Scientist: The target is a chemotaxis protein, and the sequence may be just one domain of it: MTEETQNSVATSAEKTDNTKVEPKKEVVMHTYYWSNEDVPFRVLRTADEITSNQYPIVVTAPDPNLKAPKYDWMKQEWIETSEESLGQRLTTVVEQLEDAQKSIDVLQEAHQTTLKNTESTDTAMDQLQKIVQMSNRMMATLSATVSALAKAYQGLKSSDTTTETNQGDAK
The starting binder is: NNKIRKILKIIKSLLRAYISQLSSFLKSMREEEDEDEDGKEIIEEIEEIREELKEILQEIEEILAIIFR

Structure prediction before any mutation:
């Protein structure tokens, strides 16, 4: 056997022809997925056929764009949990809340501009004033809280000793 | 994460209350007569703010679902 290998000898198996065997059963394997608190995502391969989700087995694959998928069993969907993605989303939330605060300030100016012009808007003006009062209490807290959130996230990414630790209040 | 989670829960609660107030205002304005004009630009601004806040609220809820565990 000059060629290859053949241990041939032993290889005489060839003529036995058991090749037609059932062992070929490579069994039909199915691919499913696993997600729980300890293992957010793992591929599971099994010969069993599973037709619907059964904690912690999910029959549908996560979107391949997810960097750190985890299945949310309450919402029944795969979600993204990578810290990089969460950080970007938190930064966006801070920016959006700051923009909303500016819009609320414009609303307060509109209230001054249209105060008591016509009787048909007296009810609307009363409601607008309630919104402005609620805004004053809420946006001061929101702004401070959102700023603390952005700083806590950025500080944790670069170092763990941020001053945020014991405030407790924001946690 | 615990600190961030608590902060987001506070923000969520505040946004819900504010969105509810804006919705109540818009309902009151629609029951009246909006054609009166001086309220028109206020109404548009409030609708824009409410939609913006609803998007922010949805994002906060999604983030909370991720970091609670």
């Amino acid at each position: 056997m000059t060629e290859e290998t053949q241990n041939s000898v032993a290889t005489s198996a060839e003529k036995t022809d058991n090749t037609k065997v059932e062992p070929k059963k490579e069994v039909v394997m199915h691919t499913y997925y696993w997600s729980n608190e300890d293992v957010p995502f793992r591929v599971l391969r099994t010969a069993d056929e599973i037709t619907s989700n059964q904690y912690p087995i999910v029959v549908t694959a996560p979107d391949p764009n997810l960097k750190a998928p985890k299945y949310d069993w309450m919402k029944q969907e795969w979600i993204e949990t990578s810290e990089e993605s969460l950080g970007q989303r938190l930064t966006t939330v801070v920016e959006q809340l700051e923009d909303a605060q500016k819009s609320i300030d414009v609303l307060q100016e509109a209230h001054q501009t249209t105060l008591k012009n016509t009787e048909s808007t007296d009810t609307a003006m009363d409601q607008l004033q309630k919104i402005v009062q609620m805004s004053n209490r809420m946006m001061a807290t929101l702004s401070a809280t959102v700023s603390a959130l952005a700083k806590a996230y950025q500080g944790l990414k670069s170092s763990d000793t941020t001053t945020e630790t014991n405030q407790g209040d924001a946690k | 994460n615990n600190k961030i989670r608590k902060i987001l829960k506070i923000i969520k609660s505040l946004l819900r209350a504010y969105i509810s107030q804006l919705s109540s205002f818009l309902k009151s304005m629609r029951e009246e007569e909006d054609e009166d004009e001086d309220g028109k630009e206020i109404i548009e601004e409030i609708e824009e703010i409410r939609e913006e806040l609803k998007e922010i609220l949805q994002e906060i809820e999604e983030i909370l679902a991720i970091i609670f565990r």
The structures discussed here, and every gain, loss or null result, are computational estimates, not measurements. The first step is Q21G/I60Q, with one substitution on each of the binder's two helices. What happens?

Colleague: The predicted effect is strongly negative, so the starting design remains the working design. In that design, the binder's Q21 lies against the target's M134, and its I60 lies against V93. With both substitutions in place, the model no longer settles on a reliable placement, so there are no new contacts to read. A polar glutamine facing V93 is a plausible contributor, as is the loss of the whole side chain at position 21. The two were not tested apart, so neither can be blamed alone.

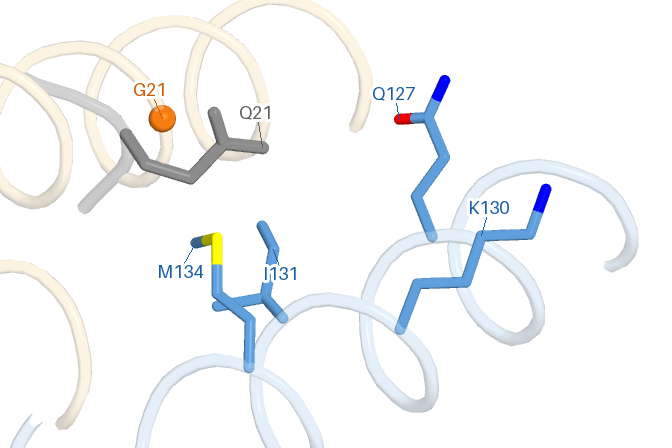
Q21G, with the old side chain in gray, the new one in orange, and the target's Q127, K130, I131 and M134 in blue. These views use one predicted model apiece and draw its polar contacts as dashes; a bond that most other predictions lack is treated as absent in the text.

Scientist: Next is Y18M/E59D, again one substitution per helix.

Colleague: This is a much poorer predicted binder, and neither substitution is kept. The binder's Y18 sits mid-way along helix 1, touching the target's I104, I131, M134, S135 and M138, with a hydrogen bond to S135. M18 keeps only M138. On helix 2, D59 still forms the salt bridge to the target's R89 but loses E59's contact with V93, as expected of a shorter side chain. Losing the broad aromatic ring at 18 probably hurts, though the pair doesn't show how the damage divides.

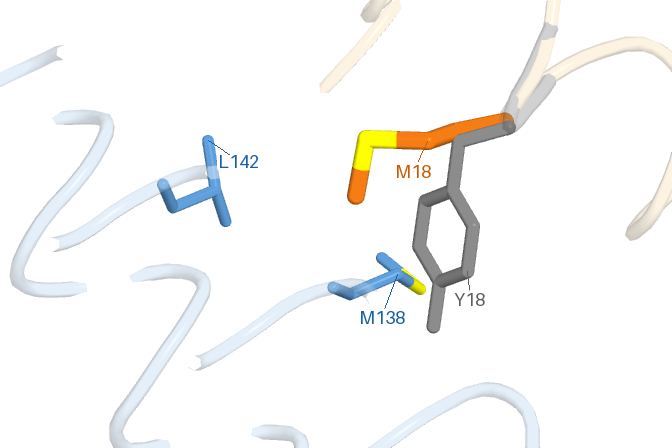
Y18M, with the old binder laid onto the new pose, near the target's M138 and L142.

Scientist: What about E45I/E48I, which replaces two acids on helix 2 with isoleucines?

Colleague: The modelled interface improves, and both substitutions enter the working design. Before, the binder's E45 only grazed the target's V106, and E48 had no lasting contact. I45 now rests against V106 and L107, while I48 just brushes S103. Exchanging a charge for a greasy side chain beside V106 and L107 likely helps. The gain still belongs to the pair, and other contacts move too: the binder's E52 gains a hydrogen bond to S103, while L22 loses I131.

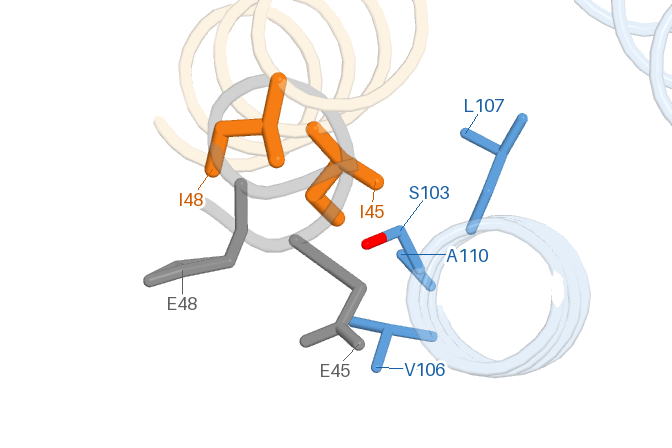
E45I and E48I, with the target's S103, V106, L107 and A110.

Scientist: E37R reverses a charge near the start of helix 2. Does that matter?

Colleague: Predicted binding is unchanged, and E37 stays. Neither the glutamate nor the arginine has a steady contact with the target, so the new charge probably has nothing close enough to act on. The one listed difference is far away, where the binder's I67 loses its contact with the target's Y153.

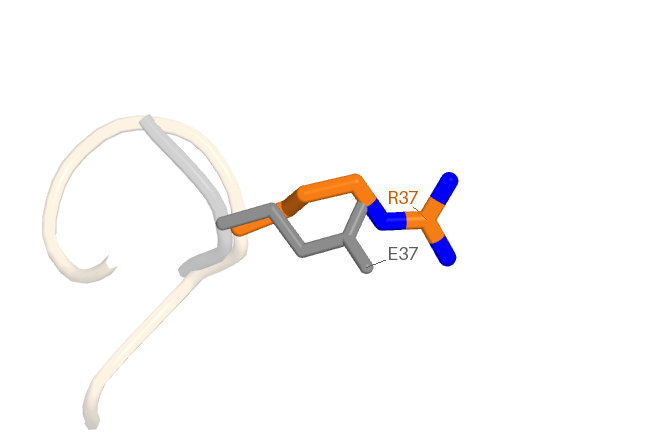
E37R, with no target residue close enough to be drawn.

Scientist: Then Y18F, which removes only the tyrosine's hydroxyl.

Colleague: By the score it is neither superior nor inferior, so the working design keeps Y18. In that design, the tyrosine touches the target's M134, S135 and M138 and hydrogen-bonds to S135. F18 gives up the hydrogen bond, keeps the other contacts and adds M139. This suggests that the ring matters more here than the hydroxyl, which also fits the poor result for the step containing Y18M.

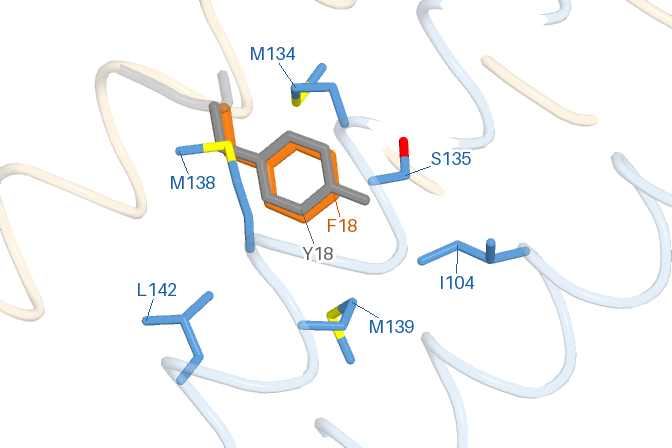
Y18F, with the target's I104, M134, S135, M138, M139 and L142.

Scientist: Now I42F/I45S, two neighbors on helix 2.

Colleague: Predicted binding is reduced, and both isoleucines stay. The binder's I42 had rested on the target's L128; F42 turns up against L107 and H111 instead. S45 holds on to L107 but loses V106, perhaps because serine is small and polar. The whole binder also shifts on the target, and near the start of helix 1, I4 loses Y153 while I7 and L8 both lose L149. With so much moving at once, the fault can't be pinned on either substitution.

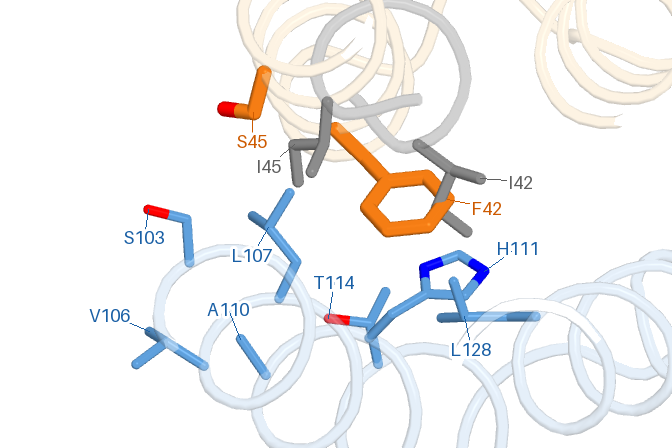
I42F and I45S, with the target's S103, V106, L107, A110, H111, T114 and L128.

Scientist: L15K/D38L puts a charge on helix 1 and removes one from helix 2. How does it fare?

Colleague: The modelled interface deteriorates badly, and the working design stands. There, the binder's L15 lies against the target's L142, and D38 touches T114. The double variant has no dependable placement, so its own contacts can't be described. A lysine's charge facing L142 is a likely problem, but D38L was never tried alone and may share the blame.

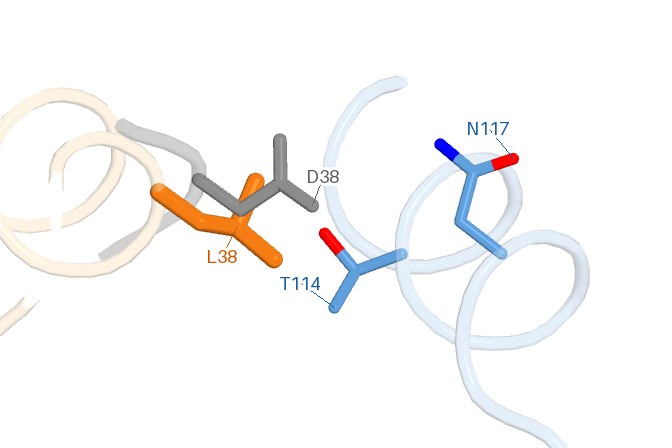
D38L, with the variant laid onto the earlier design's pose, near the target's T114 and N117.

Scientist: I45T returns to position 45, this time alone.

Colleague: The predicted effect is neutral, and I45 is retained. T45 keeps the contacts with the target's V106 and L107, and the only listed loss is the distant one between the binder's I67 and Y153. Threonine is smaller than isoleucine but uncharged and still partly greasy, which may be enough at this spot.

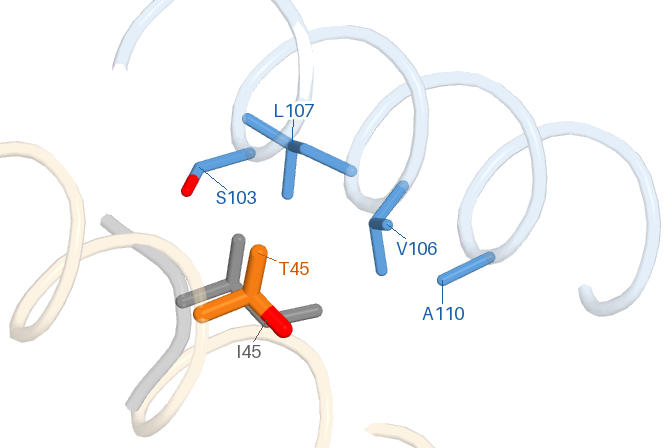
I45T, with the target's S103, V106, L107 and A110.

Scientist: And L14Q/E52Q, which brings in a glutamine on each helix?

Colleague: The pair leaves predicted binding about where it was, and neither is carried forward. The binder's L14 touches the target's M138 and L142; Q14 keeps only M138. Q52 retains E52's contact with A100 and hydrogen bond to S103, and its side chain adds a hydrogen bond to the backbone of D99. Small gains and losses may be cancelling out, though the pair can't prove it.

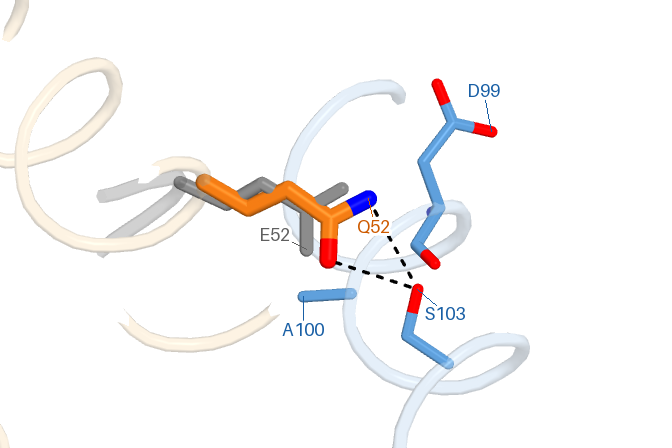
E52Q, with the target's D99, A100 and S103.

Scientist: L15I/E52R revisits two positions seen already.

Colleague: Again there is no real change, and L15 and E52 remain. I15 keeps the contact with the target's L142, as expected from a side chain of similar size and greasiness. R52 keeps both A100 and the hydrogen bond to S103 despite its opposite charge. In this pairing, at least, the sign of the charge at 52 seems to matter little.

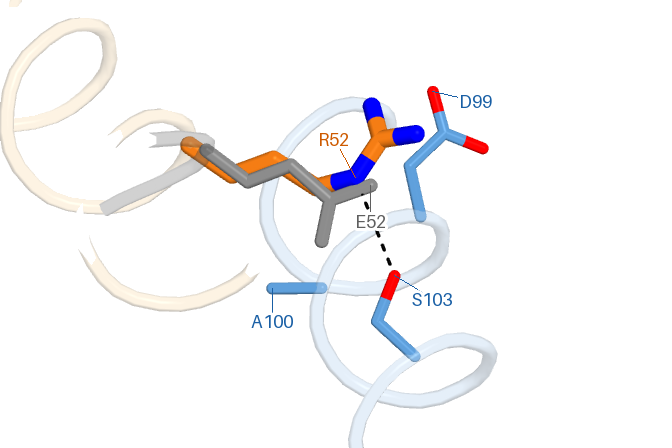
E52R, with the target's D99, A100 and S103.

Scientist: What does E41M do on helix 2?

Colleague: It is neither a better nor a poorer predicted binder, so E41 stays. Both the glutamate and the methionine merely skim the target's A110. With so little contact on either side of the exchange, the side chain's character probably has little influence.

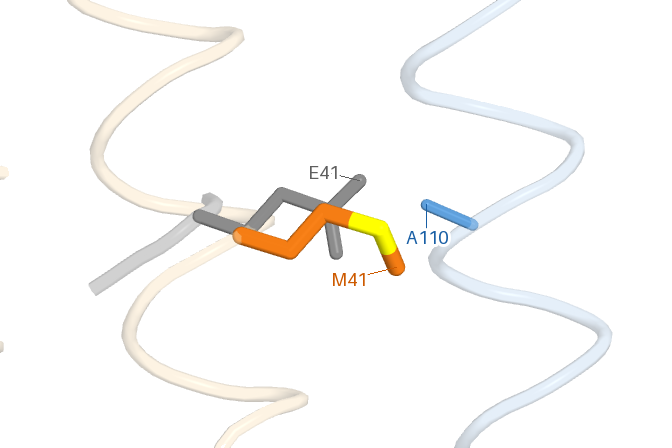
E41M, with the target's A110.

Scientist: F25M/I42V trades one greasy residue for another on each helix.

Colleague: It is inferior by the score, and neither substitution is adopted. The contacts don't explain why: M25 touches the target's Q127, L128 and I131 just as F25 did, and V42 still meets L128 as I42 did. The pair does remove an aromatic ring and shorten a side chain, so a looser fit is possible, but that is only a guess.

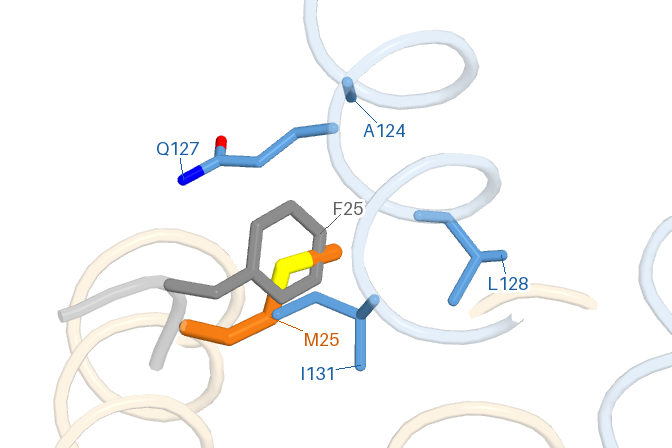
F25M, with the target's A124, Q127, L128 and I131.

Scientist: I42E places an acid at that same position on helix 2.

Colleague: The predicted effect is positive, and E42 joins the working design. I42 met only the target's L128. E42 keeps that contact, adds L107, A110 and H111, and forms a hydrogen bond to T114. A side chain that is long enough to touch greasy neighbors and polar enough to bond with T114 seems to suit this mixed patch. The gain comes despite losses elsewhere, including the binder's I11 from L142 and E52 from A100.

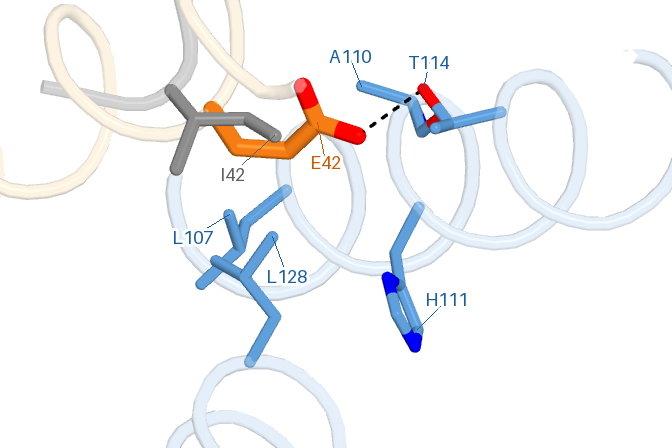
I42E, with the target's L107, A110, H111, T114 and L128.

Scientist: With E42 in place, what does Y18F/G39I do?

Colleague: It is a better predicted binder, and both substitutions are carried forward. G39, near the start of helix 2, barely reached the target's L128, whereas I39 sits firmly against it. F18 loses the hydrogen bond to S135 but gains I104 and M139. The binder's E42 also picks up a hydrogen bond to H111, while D36 ends up near D122, an unhelpful pairing of like charges. Since Y18F alone was neutral earlier, the greasy I39 is the likelier source of the gain, but that test predates E42, so the point isn't settled.

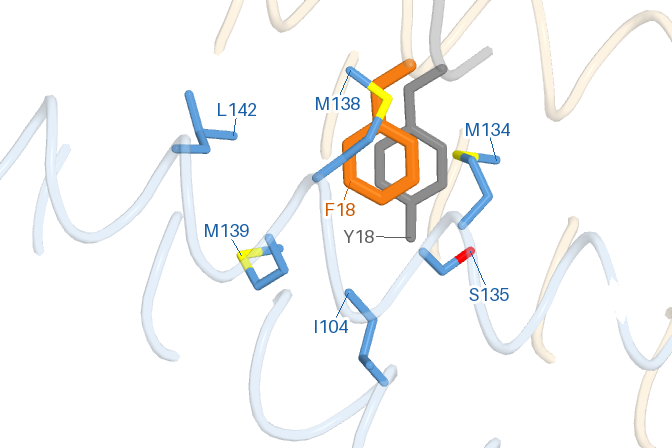
Y18F, with the target's I104, M134, S135, M138, M139 and L142.

Scientist: I46K/I63N makes two greasy positions on helix 2 polar.

Colleague: Predicted binding is sharply reduced, and both isoleucines stay. K46 keeps the target's L107, adds A110 and hydrogen-bonds to H111 and T114. N63 loses L86, R89 and L90, touching V93 and hydrogen-bonding to Q96 instead. The binder shifts, and F18 loses M134 and M139. The new hydrogen bonds evidently don't make up for the disruption. Polar groups in greasy surroundings are a reasonable suspect, but the two substitutions can't be separated.

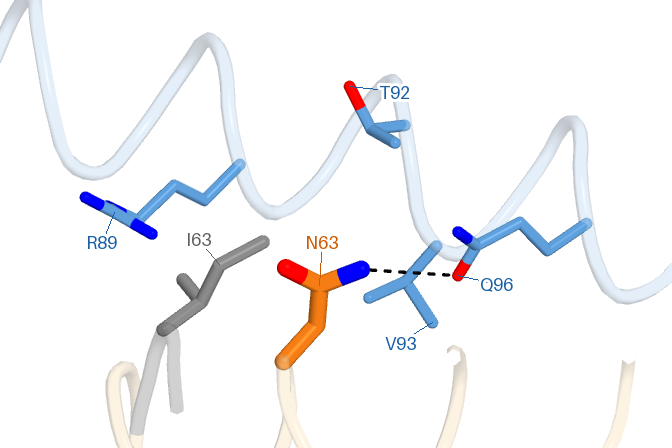
I63N, with the old binder laid onto the new pose, near the target's R89, T92, V93 and Q96.

Scientist: And E52Q by itself?

Colleague: Predicted binding is unchanged, and E52 is kept. Q52 holds A100 and the hydrogen bond to S103, and its side chain again adds one to the backbone of D99. Meanwhile the binder's E42 loses its hydrogen bonds to H111, and D36 moves away from D122. Those shifts may offset one another.

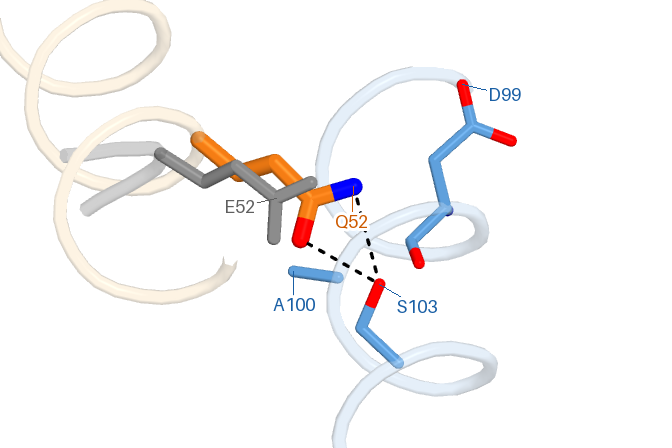
E52Q, with the target's D99, A100 and S103.

Scientist: So which design is best overall?

Colleague: The one that carries E45I/E48I, I42E and Y18F/G39I. It is predicted to be far superior to the starting design, and its modelled interface is a confident one. Its sequence is: NNKIRKILKIIKSLLRAFISQLSSFLKSMREEEDEDEDIKEEIEIIEIIREELKEILQEIEEILAIIFR

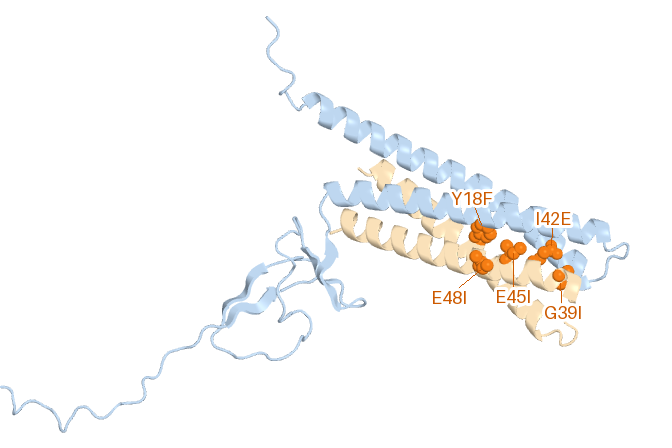
The whole complex, with the target in pale blue, the binder in pale orange, and the side chains that differ from the start as orange spheres.

Scientist: What does this target want from a binder, then?

Colleague: The predictions favor two helices that each present a greasy stripe. On helix 1, the binder's I4, I7, L8 and I11 cover the target's L149 and its surroundings, L14 and L15 meet L142, and F18 and F25 reach the patch running from L128 to M139. On helix 2, I39 covers L128, I45 and I46 sit by L107, I49 lies near I104, and I56, I60 and I63 continue along L97, V93 and L90.

Position 18 appears to want an aromatic ring, with or without the hydroxyl. Position 15 accepts leucine or isoleucine, while the step that put lysine there failed badly. Position 45 does well with isoleucine or threonine; serine was tried only in a losing pair. Keeping 46, 60 and 63 greasy is the safer choice, though each polar replacement there was tested only alongside another substitution.

Polar side chains pay off where they have a partner. Glutamate is the best residue tried at 42, beside T114 and H111. E59 and E62 both form salt bridges with the target's R89, and E62 also pairs with K75. Position 52 is forgiving: glutamate, glutamine and arginine all keep the hydrogen bond to S103. Positions 37 and 41 have little or no contact, and the changes tried there bring no predicted benefit.

What the predictions warn against is putting charged or polar groups into the greasy stripe, even when they find new hydrogen bonds, and giving up the ring at 18. Like charges brought close together, such as D36 near the target's D122, also look worth avoiding, although the best design tolerates that one.